# Side chains at a minibinder interface with peptidyl-tRNA hydrolase

The target is peptidyl-tRNA hydrolase: MGISDWIKKVASAQVKQAIIVRTDLELGKGKLAGQVAHASVAGYRKVLSHFPDVARKWEEEGEKKVVLKISGEKAMLTLFEQAKDAGIPASLIHDAGLTQITPGTATCFSMGPWKEEEIDKLTSELKLL

The starting minibinder is: DRELDELIAEYARIVRRYIARLRERAAELGPGVDWYDVDPDEEDPEIRRLREEALESFRRKLARERELRRARR

The predicted pose of the binder on its target:
């Protein structure tokens, strides 16, 4: 790795938040947007509590967010556990108002705000919503 | 830059120690408590010290990144 490549790596060391949403639940637009907003705030609060300088960097850089889709509760919860194991601040959101079939259904979760490179290692195969 | 690489590695080590201590504390608090749930402001001095060490390390990394950007114009 040359000095130029290393400098590119440093310059691209951005902070972002990833929000992973379940598309299999087929939530309406307003509900989905509300759940995403909830996940974003919850994630920010966790990072602010433990790593306030990371939270401030994210704010100063424009609060970059990516909303990614995943299908199925098991797949989403597996990824959530992977984020926790990797030490990435993560927040799982449940919607108490969903159907009786799945009371307290997990609808989405956030990773970060956190180092973009670390989030990418776990989310590179996911598609944008 | 060797100095920035060392600062990045140092930050990673400190964060791992901080999270490891939080995980130990979460286990003491009970099942179902994740490390994110531990309040860093209400814990013993070691958790507060590690949090401050992580913050200082991150600031040194940012300062070096800023220096390198200015040197490149």
């Amino acid at each position: 790795m040359g000095i130029s490549d290393w400098i590119k790596k440093v310059a691209s060391a951005q902070v972002k938040q990833a929000i992973i949403v379940r598309t299999d639940l087929e939530l309406g637009k307003g509900k989905l947007a509300g759940q995403v907003a909830h996940a974003s705030v919850a994630g920010y609060r966790k990072v602010l509590s433990h790593f306030p300088d990371v939270a401030r960097k994210w704010e100063e850089e424009g609060e970059k967010k990516v909303v990614l889709k995943i299908s199925g509760e098991k797949a989403m919860l597996t990824l959530f556990e992977q984020a926790k194991d990797a030490g990435i601040p993560a927040s799982l959101i449940h919607d108490a108002g969903l159907t009786q079939i799945t009371p307290g259904t997990a609808t989405c979760f956030s990773m970060g705000p956190w180092k973009e490179e670390e989030i990418d290692k776990l989310t590179s195969e996911l598609k944008l919503l | 830059d060797r100095e920035l690489d060392e600062l990045i590695a140092e930050y990673a080590r400190i964060v791992r120690r901080y999270i490891a201590r939080l995980r130990e504390r979460a286990a003491e608090l009970g099942p179902g408590v994740d490390w994110y749930d531990v309040d860093p402001d209400e814990e013993d001095p070691e958790i507060r010290r590690l949090r401050e060490e992580a913050l200082e390390s991150f600031r040194r990394k940012l300062a070096r990144e800023r220096e390198l950007r200015r040197a490149r114009r």

None of these binders has been made or tested; all structures and binding effects are predictions.

## The helices and their connecting loop

The first candidate is E65Y, in binder helix 2, where the glutamate grazes target A13 and K57. The takeaway is that predicted binding holds steady. The tyrosine rests on target V10 and binder D5 gains a salt bridge to target K9, but binder L62 loses target K57. These changes may cancel out. The starting design remains the template, the best design so far.

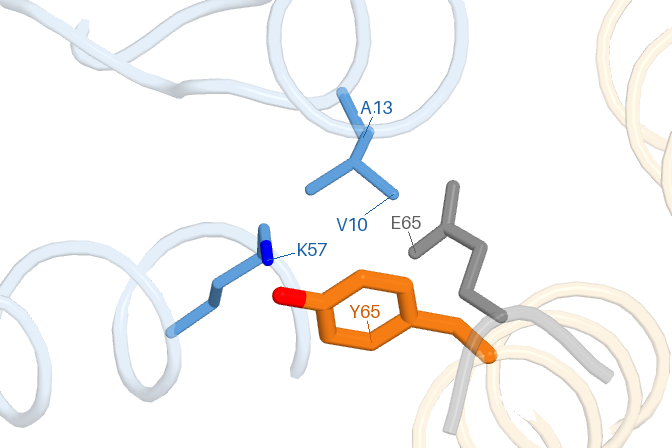
E65Y near target V10, A13 and K57, with the old side chain gray, the new one orange and target residues blue. In every panel, a dashed line is a polar contact in that particular model; only those that persist from model to model count as bonds in the text.

Next come I8E in helix 1 and V38N in the loop, replacing residues that only brush target K115 and H50, respectively. When evaluated, the pair badly hurts predicted binding. No reliable bound pose emerges, so contacts cannot explain the loss, and neither edit can be singled out.

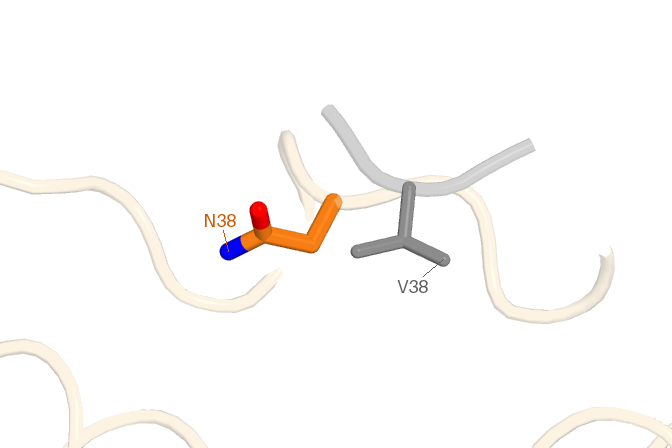
V38N, with no target residue close enough to draw.

L4Q replaces a helix 1 leucine that lies against target V10. Under this edit, modelled binding is essentially unaffected. The glutamine finds no lasting partner, while binder V38 gains a backbone hydrogen bond to target H50. The leucine's contact seems dispensable, but the template stays.

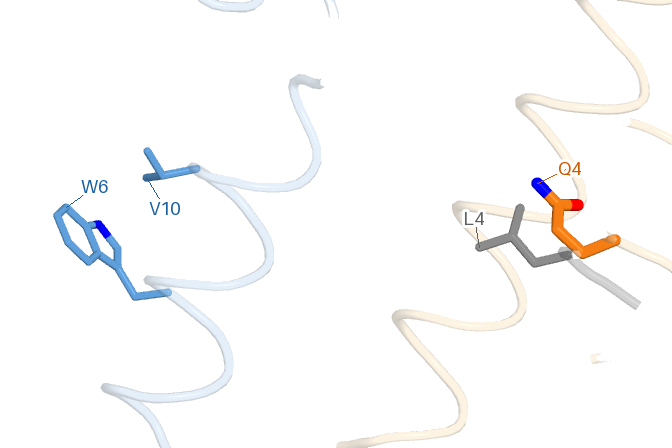
L4Q beside target W6 and V10.

## Around target residues 49 to 53

V15Y changes a helix 1 valine nestled against target F51 and W114, and R51T a helix 2 arginine that hydrogen-bonds to the backbone of target S49. Together they are strongly unfavorable for predicted binding, and the binder cannot be placed with confidence. Tyrosine may crowd the aromatic patch, threonine may fall short of the backbone, or both.

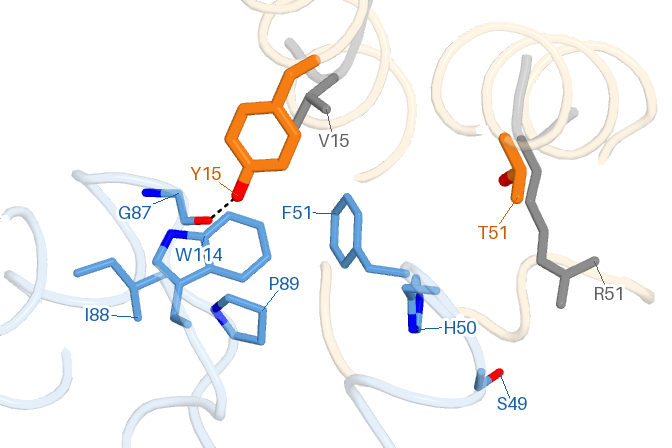
V15Y and R51T with target residues including S49, F51 and W114.

L55Y puts a ring in place of a helix 2 leucine touching target P52 and D53. The variant shows reduced binding in the prediction. There is no dependable pose to inspect, though a bulky, rigid ring may fit poorly here.

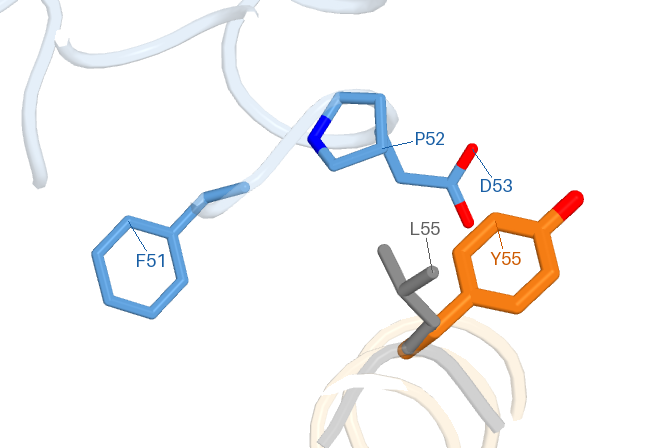
L55Y beside target F51, P52 and D53.

## Helix 1 and the tip of helix 2

I19V shortens a helix 1 residue resting on target G87, while R72H replaces an arginine that skims target I3 and I7. The upshot is that computed binding stays about level. The valine only grazes target F51, and the histidine settles against target W6 and I7, possibly offsetting the lost packing. Neither edit is kept.

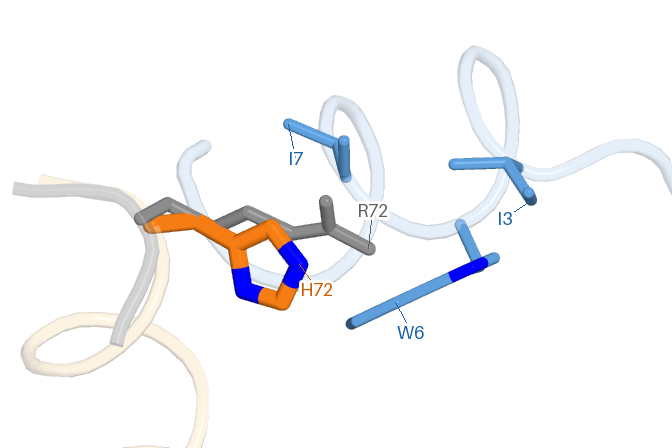
R72H beside target I3, W6 and I7.

## Facing target S49, H50 and P52

L55P returns to the leucine over target P52 and D53. On evaluation, it hurts predicted binding and yields no trustworthy pose. Proline lacks the backbone hydrogen that a helix uses for bonding, so it probably distorts helix 2.

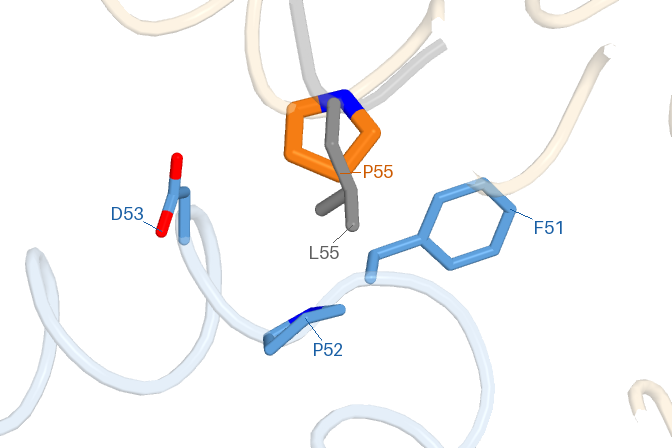
L55P beside target F51, P52 and D53.

L55K changes the same leucine, alongside P40E at a loop proline touching target H50. Under these edits, expected binding is about the same. The lysine retains target P52, and the glutamate hydrogen-bonds to target S49. Binder D5, V38 and R51 also gain contacts, yet these additions bring no clear benefit, and the template stands.

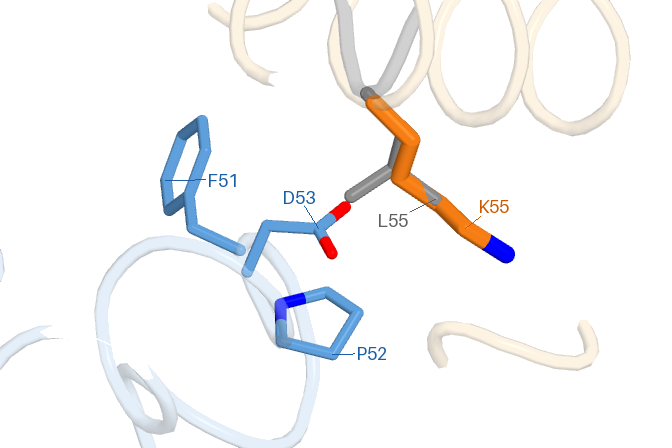
L55K beside target F51, P52 and D53.

Y18R replaces a helix 1 tyrosine that hydrogen-bonds to target H50 and lies against both H50 and F51. With it comes L55F, again at the leucine on target P52 and D53. The combination is highly unfavorable for modelled binding, leaving no reliable pose. Losing the tyrosine's fit could be costly, as could another ring at binder position 55.

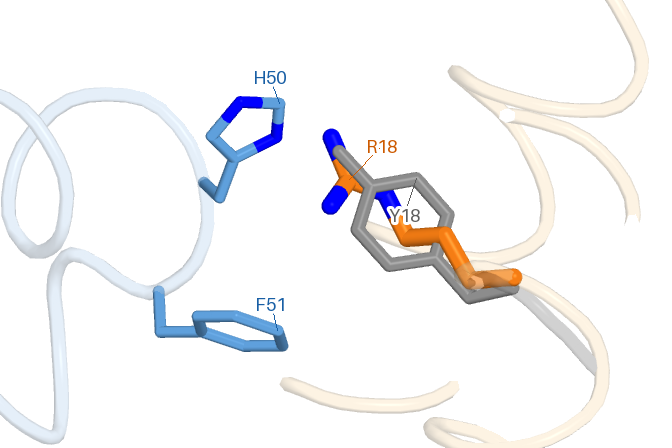
Y18R laid onto the earlier design's pose, with target H50 and F51.

R51V alone changes the arginine bonded to the backbone of target S49. This variant shows sharply reduced predicted binding, and its placement is uncertain. Like threonine, valine is short and branches near the backbone, which suggests this position needs a longer polar side chain. The template is still the starting design.

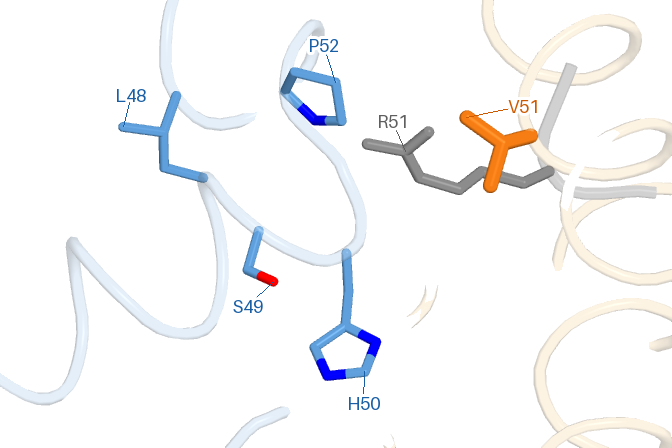
R51V with target L48, S49, H50 and P52.

## The loop against target P89

Y36Q edits a loop tyrosine that contacts target K46, K84 and P89 and makes a backbone hydrogen bond to target H50. The takeaway here is that predicted binding improves greatly.

Glutamine keeps all of those partners except K84 and adds a hydrogen bond to the backbone of target A90. Its slimmer amide plausibly suits this bit of strand better than a ring does. Nearby, binder D34 loses its salt bridge with target K84, while binder W35 gains a hydrogen bond to that lysine's backbone. Binder D5 also pairs with target K9. Y36Q enters the template.

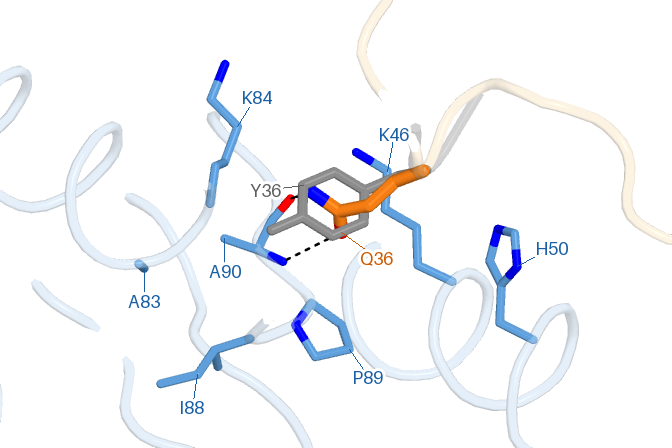
Y36Q among target residues including K46, H50, K84, P89 and A90.

## Between target D53 and K115

Y11E replaces a helix 1 tyrosine in faint contact with target F51, V54 and W114, and L55R replaces the leucine on target P52 and D53. Evaluated together, they help predicted binding.

The glutamate forms a salt bridge with target K115. The arginine preserves the leucine's packing and forms another with target D53, although it sits near the positive charge of target R56. Binder I19 and V38 pick up contacts too. Complementary charges are a likely reason, but the credit cannot be divided. Both edits carry forward.

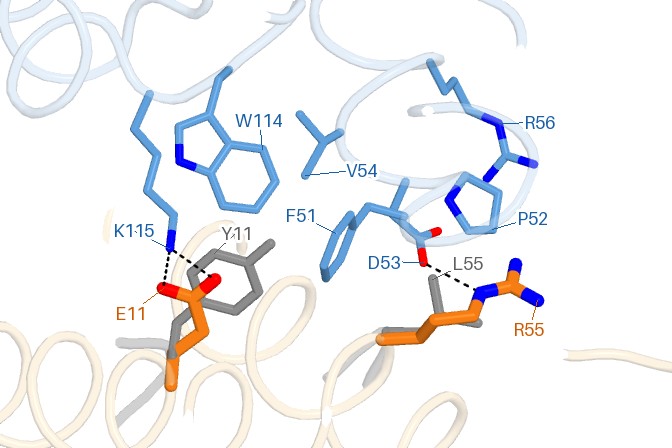
L55R and Y11E with target residues including P52, D53, R56 and K115.

R55G now removes that arginine, while F58W enlarges a helix 2 ring lying on target D53, V54 and K57. Under this pair, modelled binding is better.

Glycine hardly reaches target D53, and binder V38 and R51 each lose a contact. Tryptophan, however, keeps the phenylalanine's partners and extends to target V15 and K115. Its broader surface may outweigh the lost salt bridge, and removing the arginine may ease repulsion from target R56. Both edits join the template.

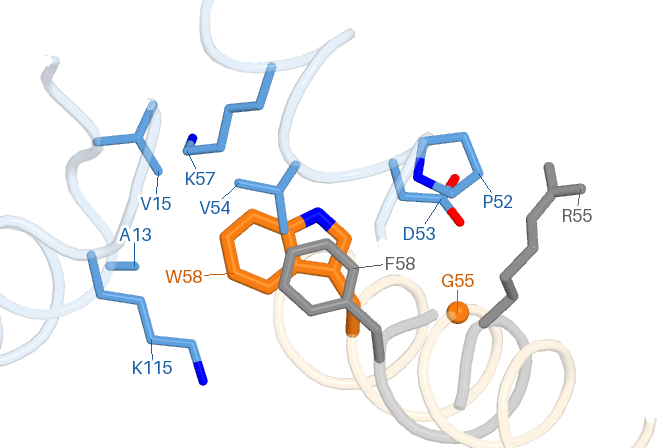
F58W and R55G with target residues including V15, D53, V54, K57 and K115.

## Target H50 and the outlying helix

Y18L swaps out the tyrosine that engages target H50 and F51, and E65A trims a glutamate that just brushes target K9 and A13. The pair is very unfavorable for computed binding. Leucine still touches target F51 but loses both the packing and the hydrogen bond with H50, while alanine grazes target A13. The tyrosine is the likelier cause, given its contacts and the result with Y18R, though neither candidate isolates it.

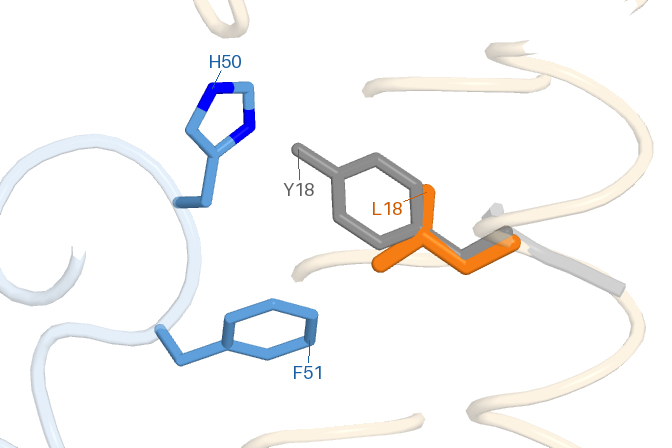
Y18L beside target H50 and F51.

L4Q comes up again, with the leucine now resting on target K9. The variant shows essentially unchanged predicted binding and is not kept. Glutamine again makes no stable contact, supporting the idea that this position contributes little.

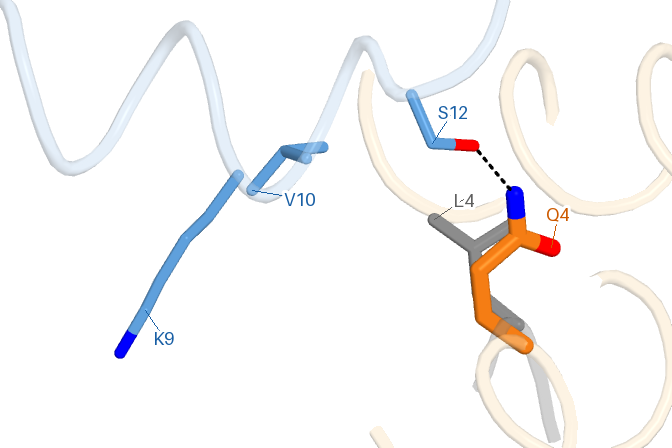
L4Q beside target K9, V10 and S12.

R51Q revisits the arginine bonded to the backbone of target S49. The upshot is that expected binding holds steady. Glutamine hydrogen-bonds to the backbones of target S49 and H50, while binder L22 loses its contact with H50. Set beside valine and threonine, this suggests that reach and hydrogen bonding matter more than charge. The template keeps its arginine.

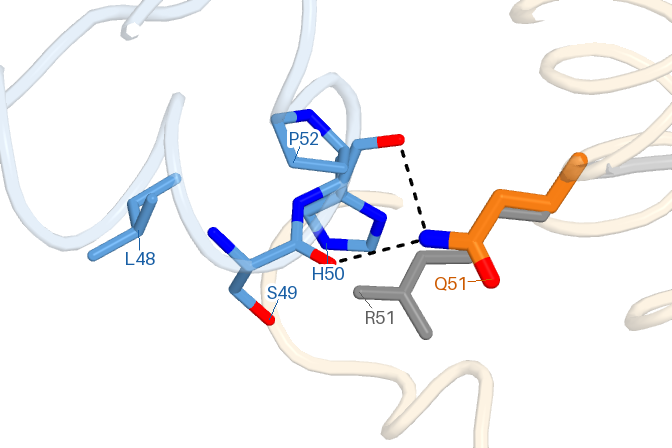
R51Q with target L48, S49, H50 and P52.

## The whole interface

The best design carries Y11E, Y36Q, L55G and F58W. It has a confidently modelled interface and is predicted to bind far better than the start.

Its sequence is: DRELDELIAEEARIVRRYIARLRERAAELGPGVDWQDVDPDEEDPEIRRLREEAGESWRRKLARERELRRARR

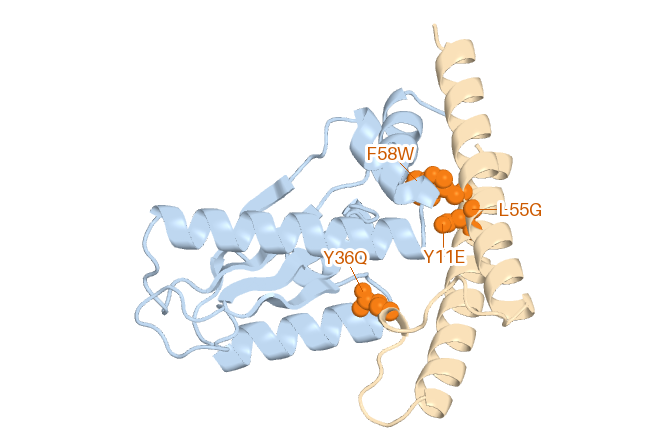
The final complex, with the target pale blue, the binder pale orange and side chains that differ from the start as orange spheres.

The predictions favor a binder that covers target H50 and F51, using a tyrosine at binder position 18, supported by a compact V15 and the loop's W35. They also favor polar side chains that reach the target's backbone: glutamine at 36 for target A90, and arginine or glutamine at 51 for target S49. An acid at 11 facing target K115 and a broad tryptophan at 58 complete the preferred set, though each arrives with a second edit.

Binder position 55 accepts leucine and, in paired edits, lysine, arginine or glycine, while position 4 can lose its leucine at little cost. The predictions argue against aromatic rings or proline at 55 and short, branched residues at 51. More tentatively, they warn against replacing Y18, adding bulk at 15, or making positions 8 and 38 polar together.